The target is a bacterial GyrI-like domain-containing protein, of which the sequence studied may represent a single domain.

Target sequence: MEQKFEIKDVESLEVAYLLYKGHISGAQKEFPNIFKSIGGEIMGSPFIIYRNIDQNTKIGEFELCMPSNVSPIGYGVGKKKLPSFKALSIIHEGSYDTMDETYMRIRNYIEKNKIEITGIFWEIFIKGPSPIFKGDPNKYITEIIFPLVER

Starting minibinder, 66 residues: MDVEEVIALIEELIEETESEKNKKFLRKALKMVKENPEEAMNKPALNVGLVAVAEDVEEQKRRRAQ

Backbone model:
């Protein structure tokens, strides 16, 4: 098994977003509402921006994002343009139950390579859970993005 | 669900929904599933959309049941 760590440019992106405060387990239930607010005009993978999270309680502040070029209507959903930035990118293949090991490897890589990160990170759901399809959690693909401090 | 069951579900939702926006999404989803079923069925954006449309159809049915 090979896990790749990559420094890459993340392109500027328009998103429909919902600021969510609470337990992370409730956050994903809001994505259908975001979808409805933009009339189904999705232009990419949904993702979550982790502004902060308490690792013990799993309570935090998140931005739930869907790429889109239309203005959302209703459900408390806003529109914004995310700037381009350089980031550390890591692909996690597997169930969310194994995510802690991936984050440990990320921390070690950051420390070893003396990488300066902002403290905010993204999880992009490239292949993920389906309430309709019984997927194999071991086949999920999540891209984890750590924006770098410029300089 | 297998691919044929997903196609049947999408076709049923196309027939049931009164929303032209939902029909547009469902026709796009149907094309994606027919052309590359494994890739389409593993896209979270597609799955979120199918859930959202199914919720709209259920709400539509509830309103019409009066």
């Amino acid at each position: 098994m090979e896990q790749k760590f990559e420094i890459k440019d993340v392109e500027s992106l328009e998103v429909a977003y919902l600021l969510y405060k609470g337990h992370i387990s409730g956050a994903q239930k809001e994505f259908p509402n975001i979808f409805k607010s933009i009339g189904g005009e999705i232009m990419g993978s949904p993702f979550i921006i982790y502004r902060n999270i308490d690792q013990n309680t799993k309570i935090g502040e998140f931005e739930l994002c869907m790429p889109s070029n239309v203005s959302p209507i209703g459900y408390g959903v806003g529109k914004k343009k995310l700037p381009s930035f350089k980031a550390l990118s890591i692909i996690h293949e597997g169930s969310y139950d194994t995510m802690d090991e991936t984050y440990m490897r990320i921390r070690n890589y950051i420390e070893k390579n003396k990488i300066e990160i902002t403290g905010i990170f993204w999880e992009i759901f490239i292949k993920g859970p389906s309430p309709i399809f019984k997927g194999d959690p071991n086949k999920y693909i999540t891209e984890i993005i750590f924006p770098l401090v410029e300089r | 669900m297998d691919v044929e069951e997903v196609i049947a579900l999408i076709e049923e939702l196309i027939e049931e929904t009164e929303s032209e926006k939902n029909k547009k999404f469902l026709r796009k989803a149907l094309k994606m599933v027919k052309e590359n079923p494994e890739e389409a069925m593993n896209k979270p954006a597609l799955n979120v959309g199918l859930v959202a449309v199914a919720e709209d159809v259920e709400e539509q049915k509830r309103r019409r049941a009066q």

The site on the target comprised a helical face bearing Phe31, Pro32, Phe35 and Lys36, strand residues including Met66 and Phe125 to Lys127, and a loop presenting Ile132 and Phe133. The starting binder engaged it mainly through helix 4 and served as the first lead. All structures and changes in binding described here were computed, and none was confirmed by measurement.

## Design 1: K24V

With K24V, binding was predicted to be comparable to that of the starting binder, which remained the current lead. Lys24, in binder helix 2, had formed a salt bridge with target Glu41, whereas valine made no persistent contact. The charge pair therefore appeared to contribute little.

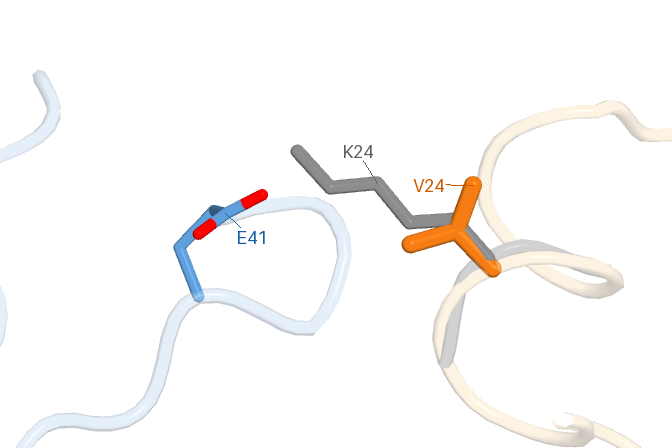
K24V beside target Glu41, with the old side chain in gray, the new one in orange and the target in blue. Here and below, any dashes link polar atoms that lie close in one sampled model; the text goes by what most predictions agree on, which may be fewer bonds.

## Design 2: G49P/V53S

The G49P/V53S variant showed a loss in modelled binding and was discarded. Both original residues, in binder helix 4, had only grazed target Phe35, and the variant could not be placed reliably. Proline may have distorted the helix, but its effect could not be separated from that of the serine.

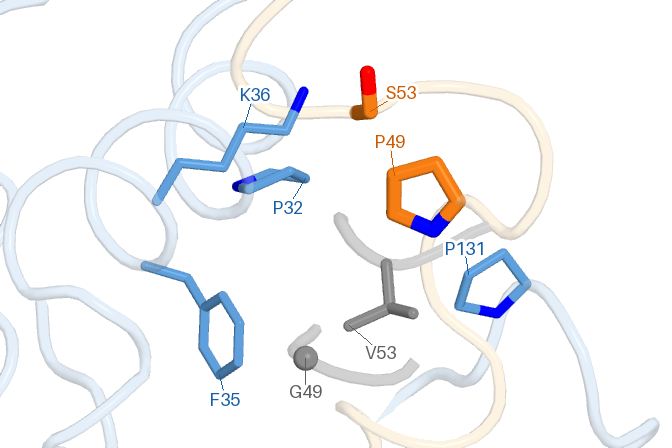
G49P/V53S laid onto the earlier pose, with target Pro32, Phe35, Lys36 and Pro131.

## Design 3: V48I

V48I was of interest because it improved predicted binding. Val48, in binder helix 4, had rested against target Phe31, Pro32 and Met66. Isoleucine kept these partners and also reached Phe35 and Pro46, suggesting that its extra carbon filled the hydrophobic pocket more completely. Binder Met1 also gained contact with target Ile132, and this design became the current lead.

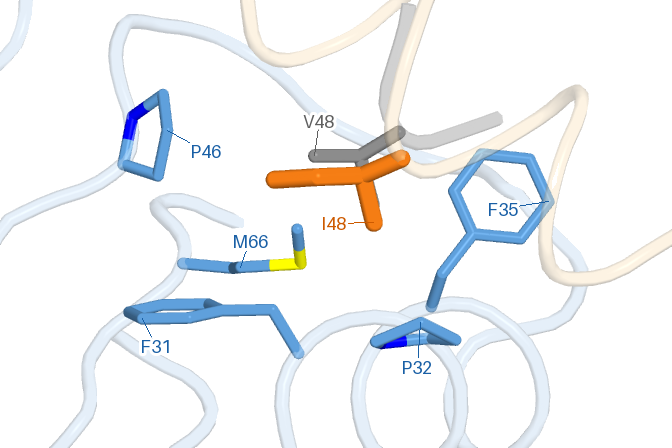
V48I among target Phe31, Pro32, Phe35, Pro46 and Met66.

## Design 4: E55Q

When E55Q was introduced, binding was expected to remain similar, and the current lead was retained. The salt bridge from Glu55 in binder helix 4 to target Lys36 gave way to a hydrogen bond and packing against the same lysine. A neutral polar partner apparently sufficed.

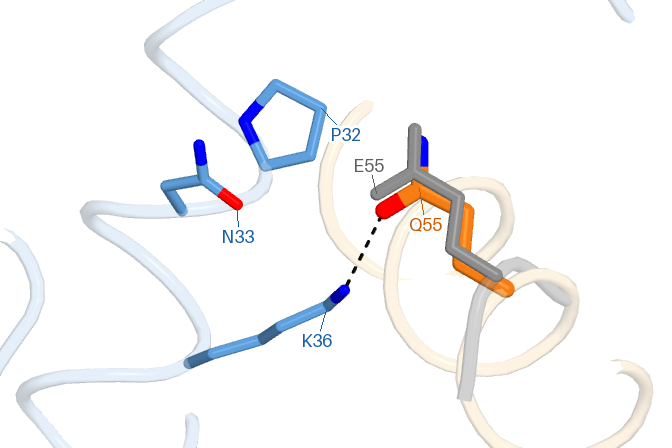
E55Q with target Pro32, Asn33 and Lys36.

## Design 5: F25W/M41K

Evaluation of F25W/M41K indicated a predicted gain over the current lead. In binder helix 2, tryptophan lay against target Phe35 as phenylalanine had, and in helix 3, lysine preserved methionine's contact with target Phe133. Binder Val33 also came to meet Phe133. The larger aromatic ring may have covered Phe35 better, but neither mutation was tested alone. Both were carried forward.

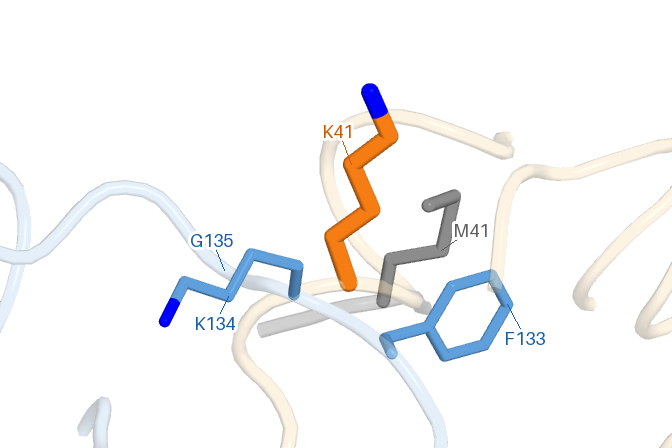
M41K with target Phe133, Lys134 and Gly135.

## Design 6: P44G

P44G was informative because it severely impaired predicted binding, and it was rejected. Pro44, in binder helix 4, had nestled against target Pro46, Phe125, Ile126 and Lys127, while the glycine variant had no dependable bound arrangement. Glycine probably removed needed nonpolar surface and loosened the backbone.

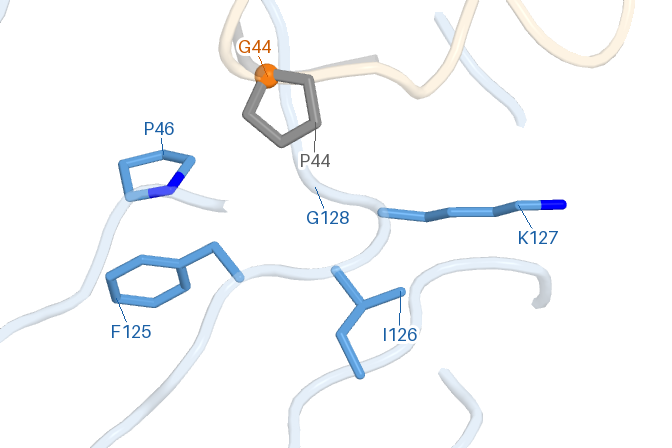
P44G with target Pro46 and Phe125 to Gly128.

## Design 7: N42H

With N42H, binding was predicted to be better. Asn42, in binder helix 3, had contacted target Lys127 and shared a backbone hydrogen bond with Gly128. Histidine preserved both interactions, added packing against target Gly135, Lys139 and Tyr140, and hydrogen-bonded to the backbone of Asp136. Its ring, both flat and polar, seemed well suited to this part of the site. The design became the current lead.

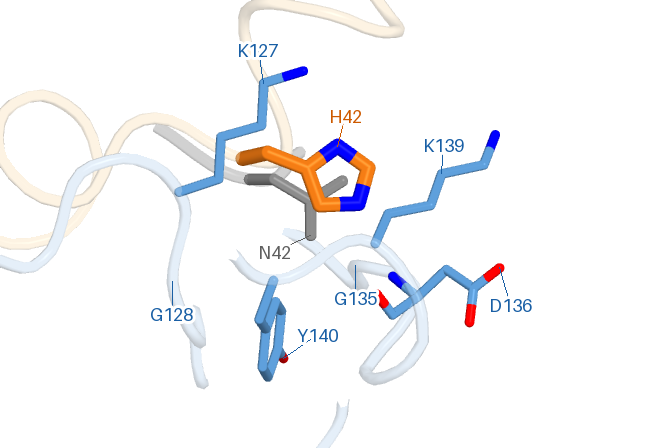
N42H with target Lys127, Gly128, Gly135, Asp136, Lys139 and Tyr140.

## Design 8: P44L

For P44L, computed binding was on a par with the current lead, so proline was kept. Leucine in binder helix 4 maintained contact with target Pro46 and Phe125 and exchanged Lys127 for Pro129. Target Pro46 also gained binder Ala45 as a neighbour while losing Ile48. The proline ring thus appeared replaceable by a side chain covering similar surface.

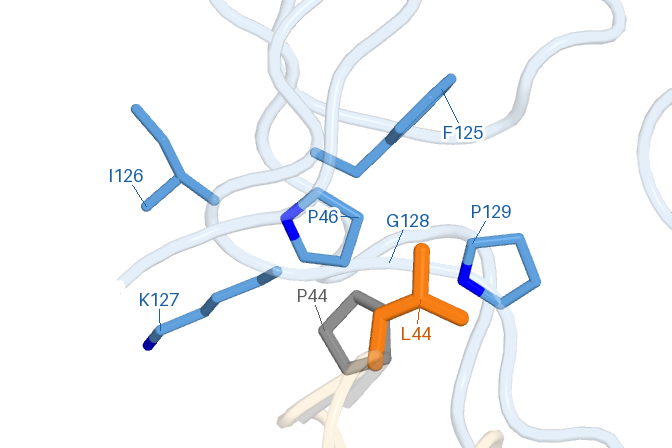
P44L with target Pro46 and Phe125 to Pro129.

## Design 9: N47S

N47S merited attention because it strengthened modelled binding, and it was adopted. Both asparagine and serine, in binder helix 4, touched and hydrogen-bonded to target Ser130. New contacts arose elsewhere, between binder Val6 and target Ile132 and between binder Pro44 and target Ile126. The shorter side chain may have allowed closer seating, although its own contacts did not explain the gain.

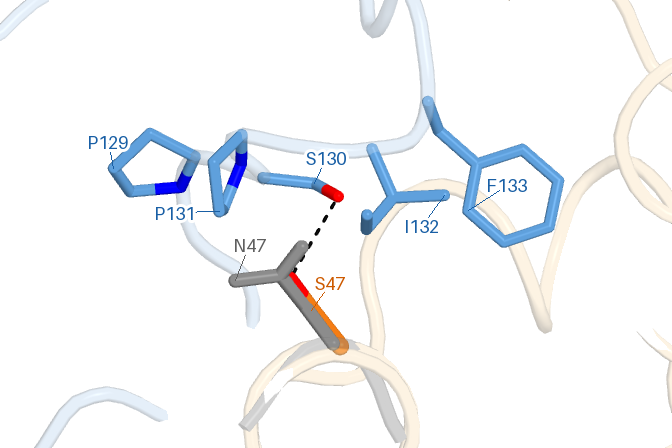
N47S with target Pro129 to Phe133.

## Design 10: P44I

Once P44I was made, binding was expected to be far poorer, and the current lead stood. Isoleucine met target Phe125 and Gly128 but lacked proline's contacts with Pro46, Ile126 and Lys127. Binder Glu38 also lost its salt bridge to target Lys139, and binder His42 and Ile48 parted from target Gly135 and Pro46, respectively. Since leucine had been tolerated, branching next to the backbone was a likelier cause than size.

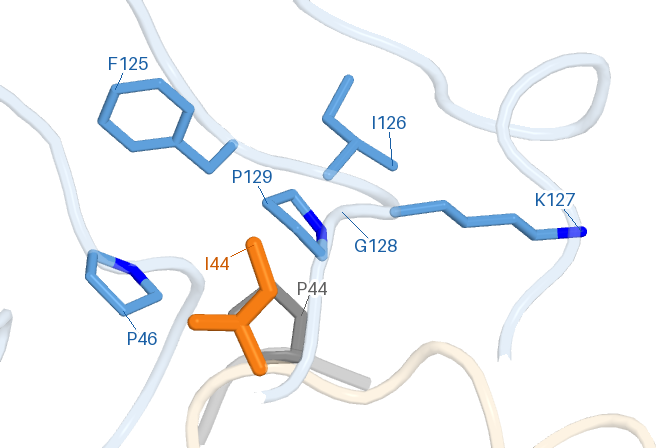
P44I with target Pro46 and Phe125 to Pro129.

## Design 11: E55H

Assessment of E55H gave a predicted loss in binding, and glutamate was retained. Histidine in binder helix 4 scarcely reached target Lys36, the former salt-bridge partner, and binder Pro44 lost contact with target Ile126. Together with E55Q, this suggested that position 55 needed a good polar interaction with the lysine, whether charged or neutral.

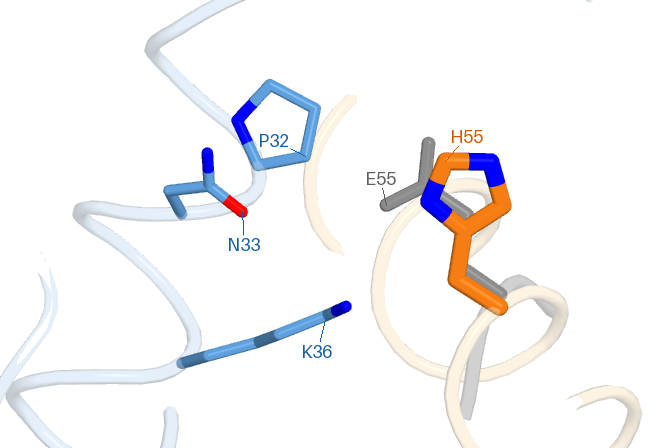
E55H with target Pro32, Asn33 and Lys36.

## Design 12: G49W

G49W was instructive because it greatly weakened computed binding, and it was not kept. Gly49, in binder helix 4, had lain at the edge of contact with target Phe35, and no reliable placement emerged with tryptophan. There was probably too little room for a bulky ring where the helix passed the target.

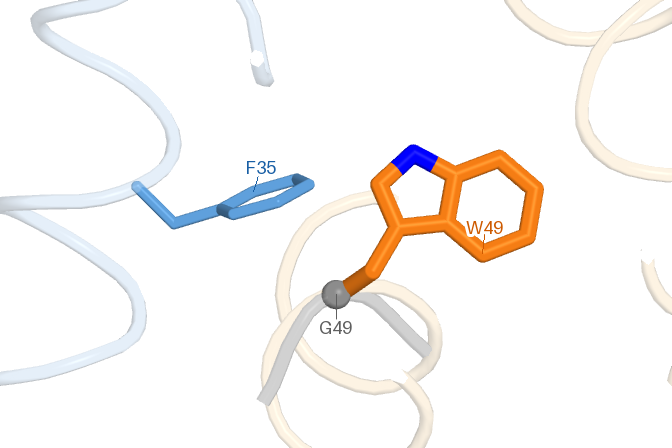
G49W beside target Phe35.

## Design 13: K21Q

With K21Q, predicted binding was about the same, leaving the current lead in place. Lysine and glutamine, in binder helix 2, both rested against target Gly39. That contact apparently did not depend on a positive charge.

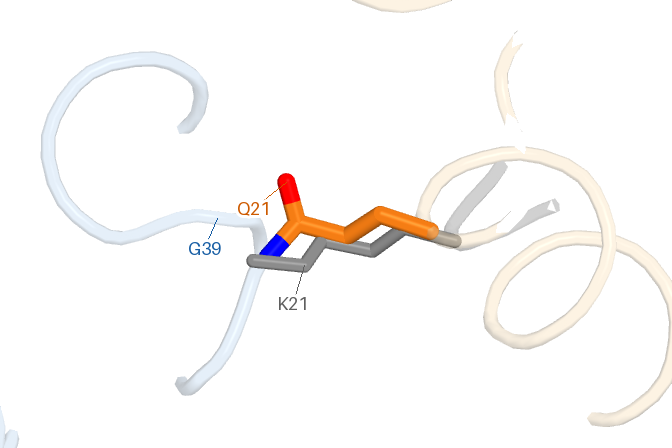
K21Q beside target Gly39.

## Design 14: V51A

The V51A variant fell below the current lead in modelled binding and was set aside. Val51, in binder helix 4, had spanned target Pro32 and Ile132, which alanine only brushed. Binder Val6 also lost target Ile132, and binder Pro44 lost target Ile126 and Lys127. The bulk of valine seemed necessary to bridge the target's helix and loop.

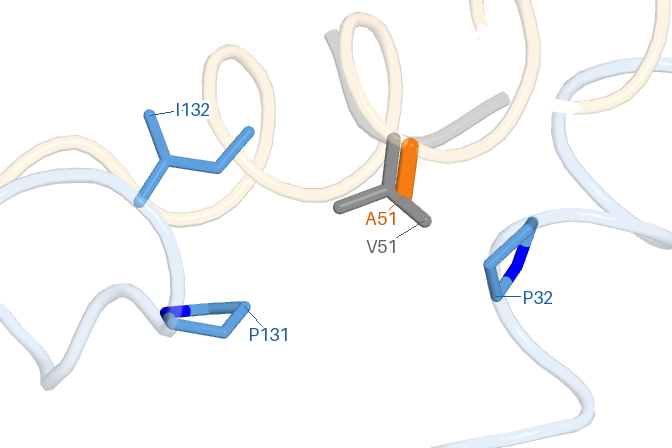
V51A with target Pro32, Pro131 and Ile132.

## Design 15: V6E

V6E was notable because it sharply reduced predicted binding, and it was rejected. Val6, in binder helix 1, had contacted target Ile132 and Phe133, whereas glutamate kept only Phe133. Binder Met1 lost its backbone hydrogen bonds to target Ile132 and Lys134, and binder Ser47 its hydrogen bond to target Ser130. New contacts from binder Leu9 to target Ile132 and from binder Ser47 to target Pro131 did not compensate. A charge beside these hydrophobic loop residues was probably costly to bury.

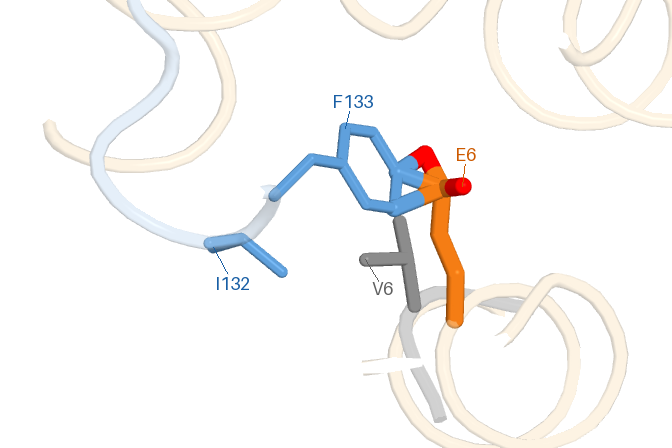
V6E with target Ile132 and Phe133.

## Design 16: V6N/D56I

When V6N/D56I was introduced, binding was expected to be much poorer, and neither mutation was kept. The pair replaced binder Val6, which lay against target Ile132 and Phe133, and Asp56 of binder helix 4, which formed a salt bridge with target Lys36. The variant's position on the target was uncertain. A penalty for polarity at position 6 would agree with V6E, but loss of the charge pair may also have mattered.

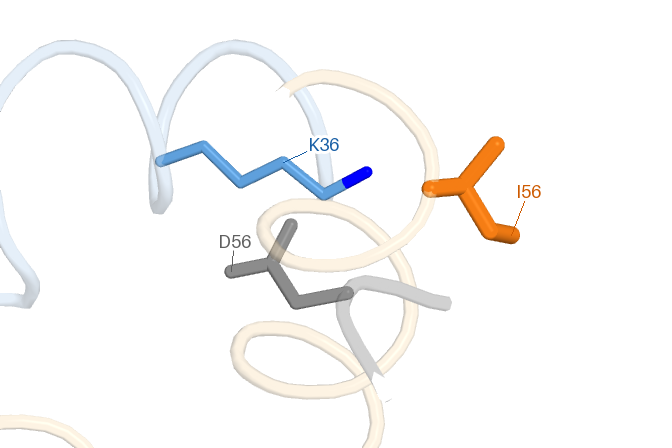
D56I, from the variant laid onto the earlier pose, beside target Lys36.

## Design 17: N22F

Examination of N22F showed a gain in predicted binding, and it became the current lead. Asn22, in binder helix 2, had made no lasting contact, while phenylalanine reached target Phe35, Lys36 and Gly39. This added aromatic packing apparently outweighed the contacts lost by binder Val6, Pro44 and Ile48 with target Ile132, Ile126 and Phe35, respectively.

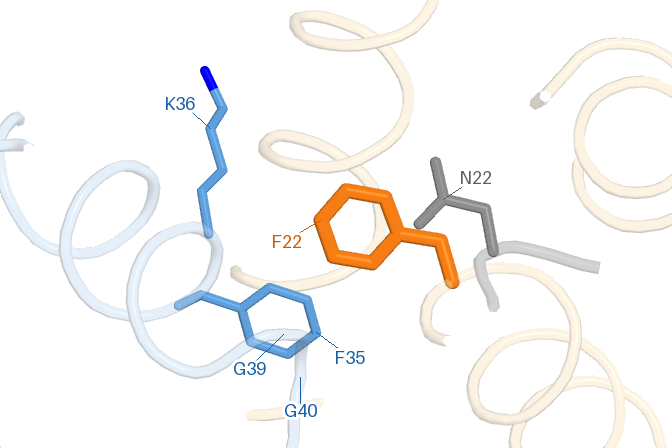
N22F with target Phe35, Lys36, Gly39 and Gly40.

## The resulting interface

The best design overall carried N22F/F25W/M41K/N42H/N47S/V48I. It was predicted to bind far better than the starting binder, and its interface was modelled with confidence.

Final sequence: MDVEEVIALIEELIEETESEKFKKWLRKALKMVKENPEEAKHKPALSIGLVAVAEDVEEQKRRRAQ

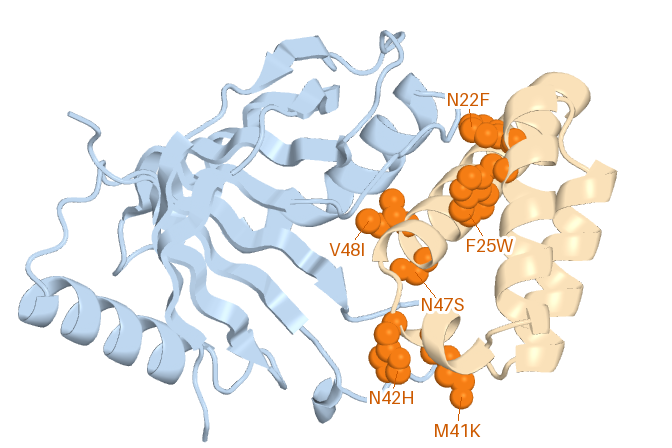
The final complex, with the target in pale blue, the binder in pale orange and the side chains that differ from the start as orange spheres.

The predictions favored a hydrophobic centre on binder helix 4. Ile48 filled the pocket lined by target Phe31, Pro32, Pro46 and Met66, and Val51 bridged target Pro32 and Ile132. At binder position 44, proline or leucine covered target Pro46 and Phe125. Around this centre, the preferred binder placed aromatic Phe22 against target Phe35 and nonpolar Val6 against target Phe133. Binder Trp25 and Lys41 met those same target rings, although their benefit was seen only as a pair.

Among the binder's polar positions, the models favored histidine at 42 for packing and hydrogen bonding, a small serine at 47 beside target Ser130, and glutamate or glutamine at 55 facing target Lys36. The charges at binder positions 21 and 24 appeared dispensable. The predictions argued against glycine or isoleucine at 44, a bulky replacement for Gly49, shortening Val51, histidine at 55 and a negative charge at 6, as well as the combinations G49P/V53S and V6N/D56I.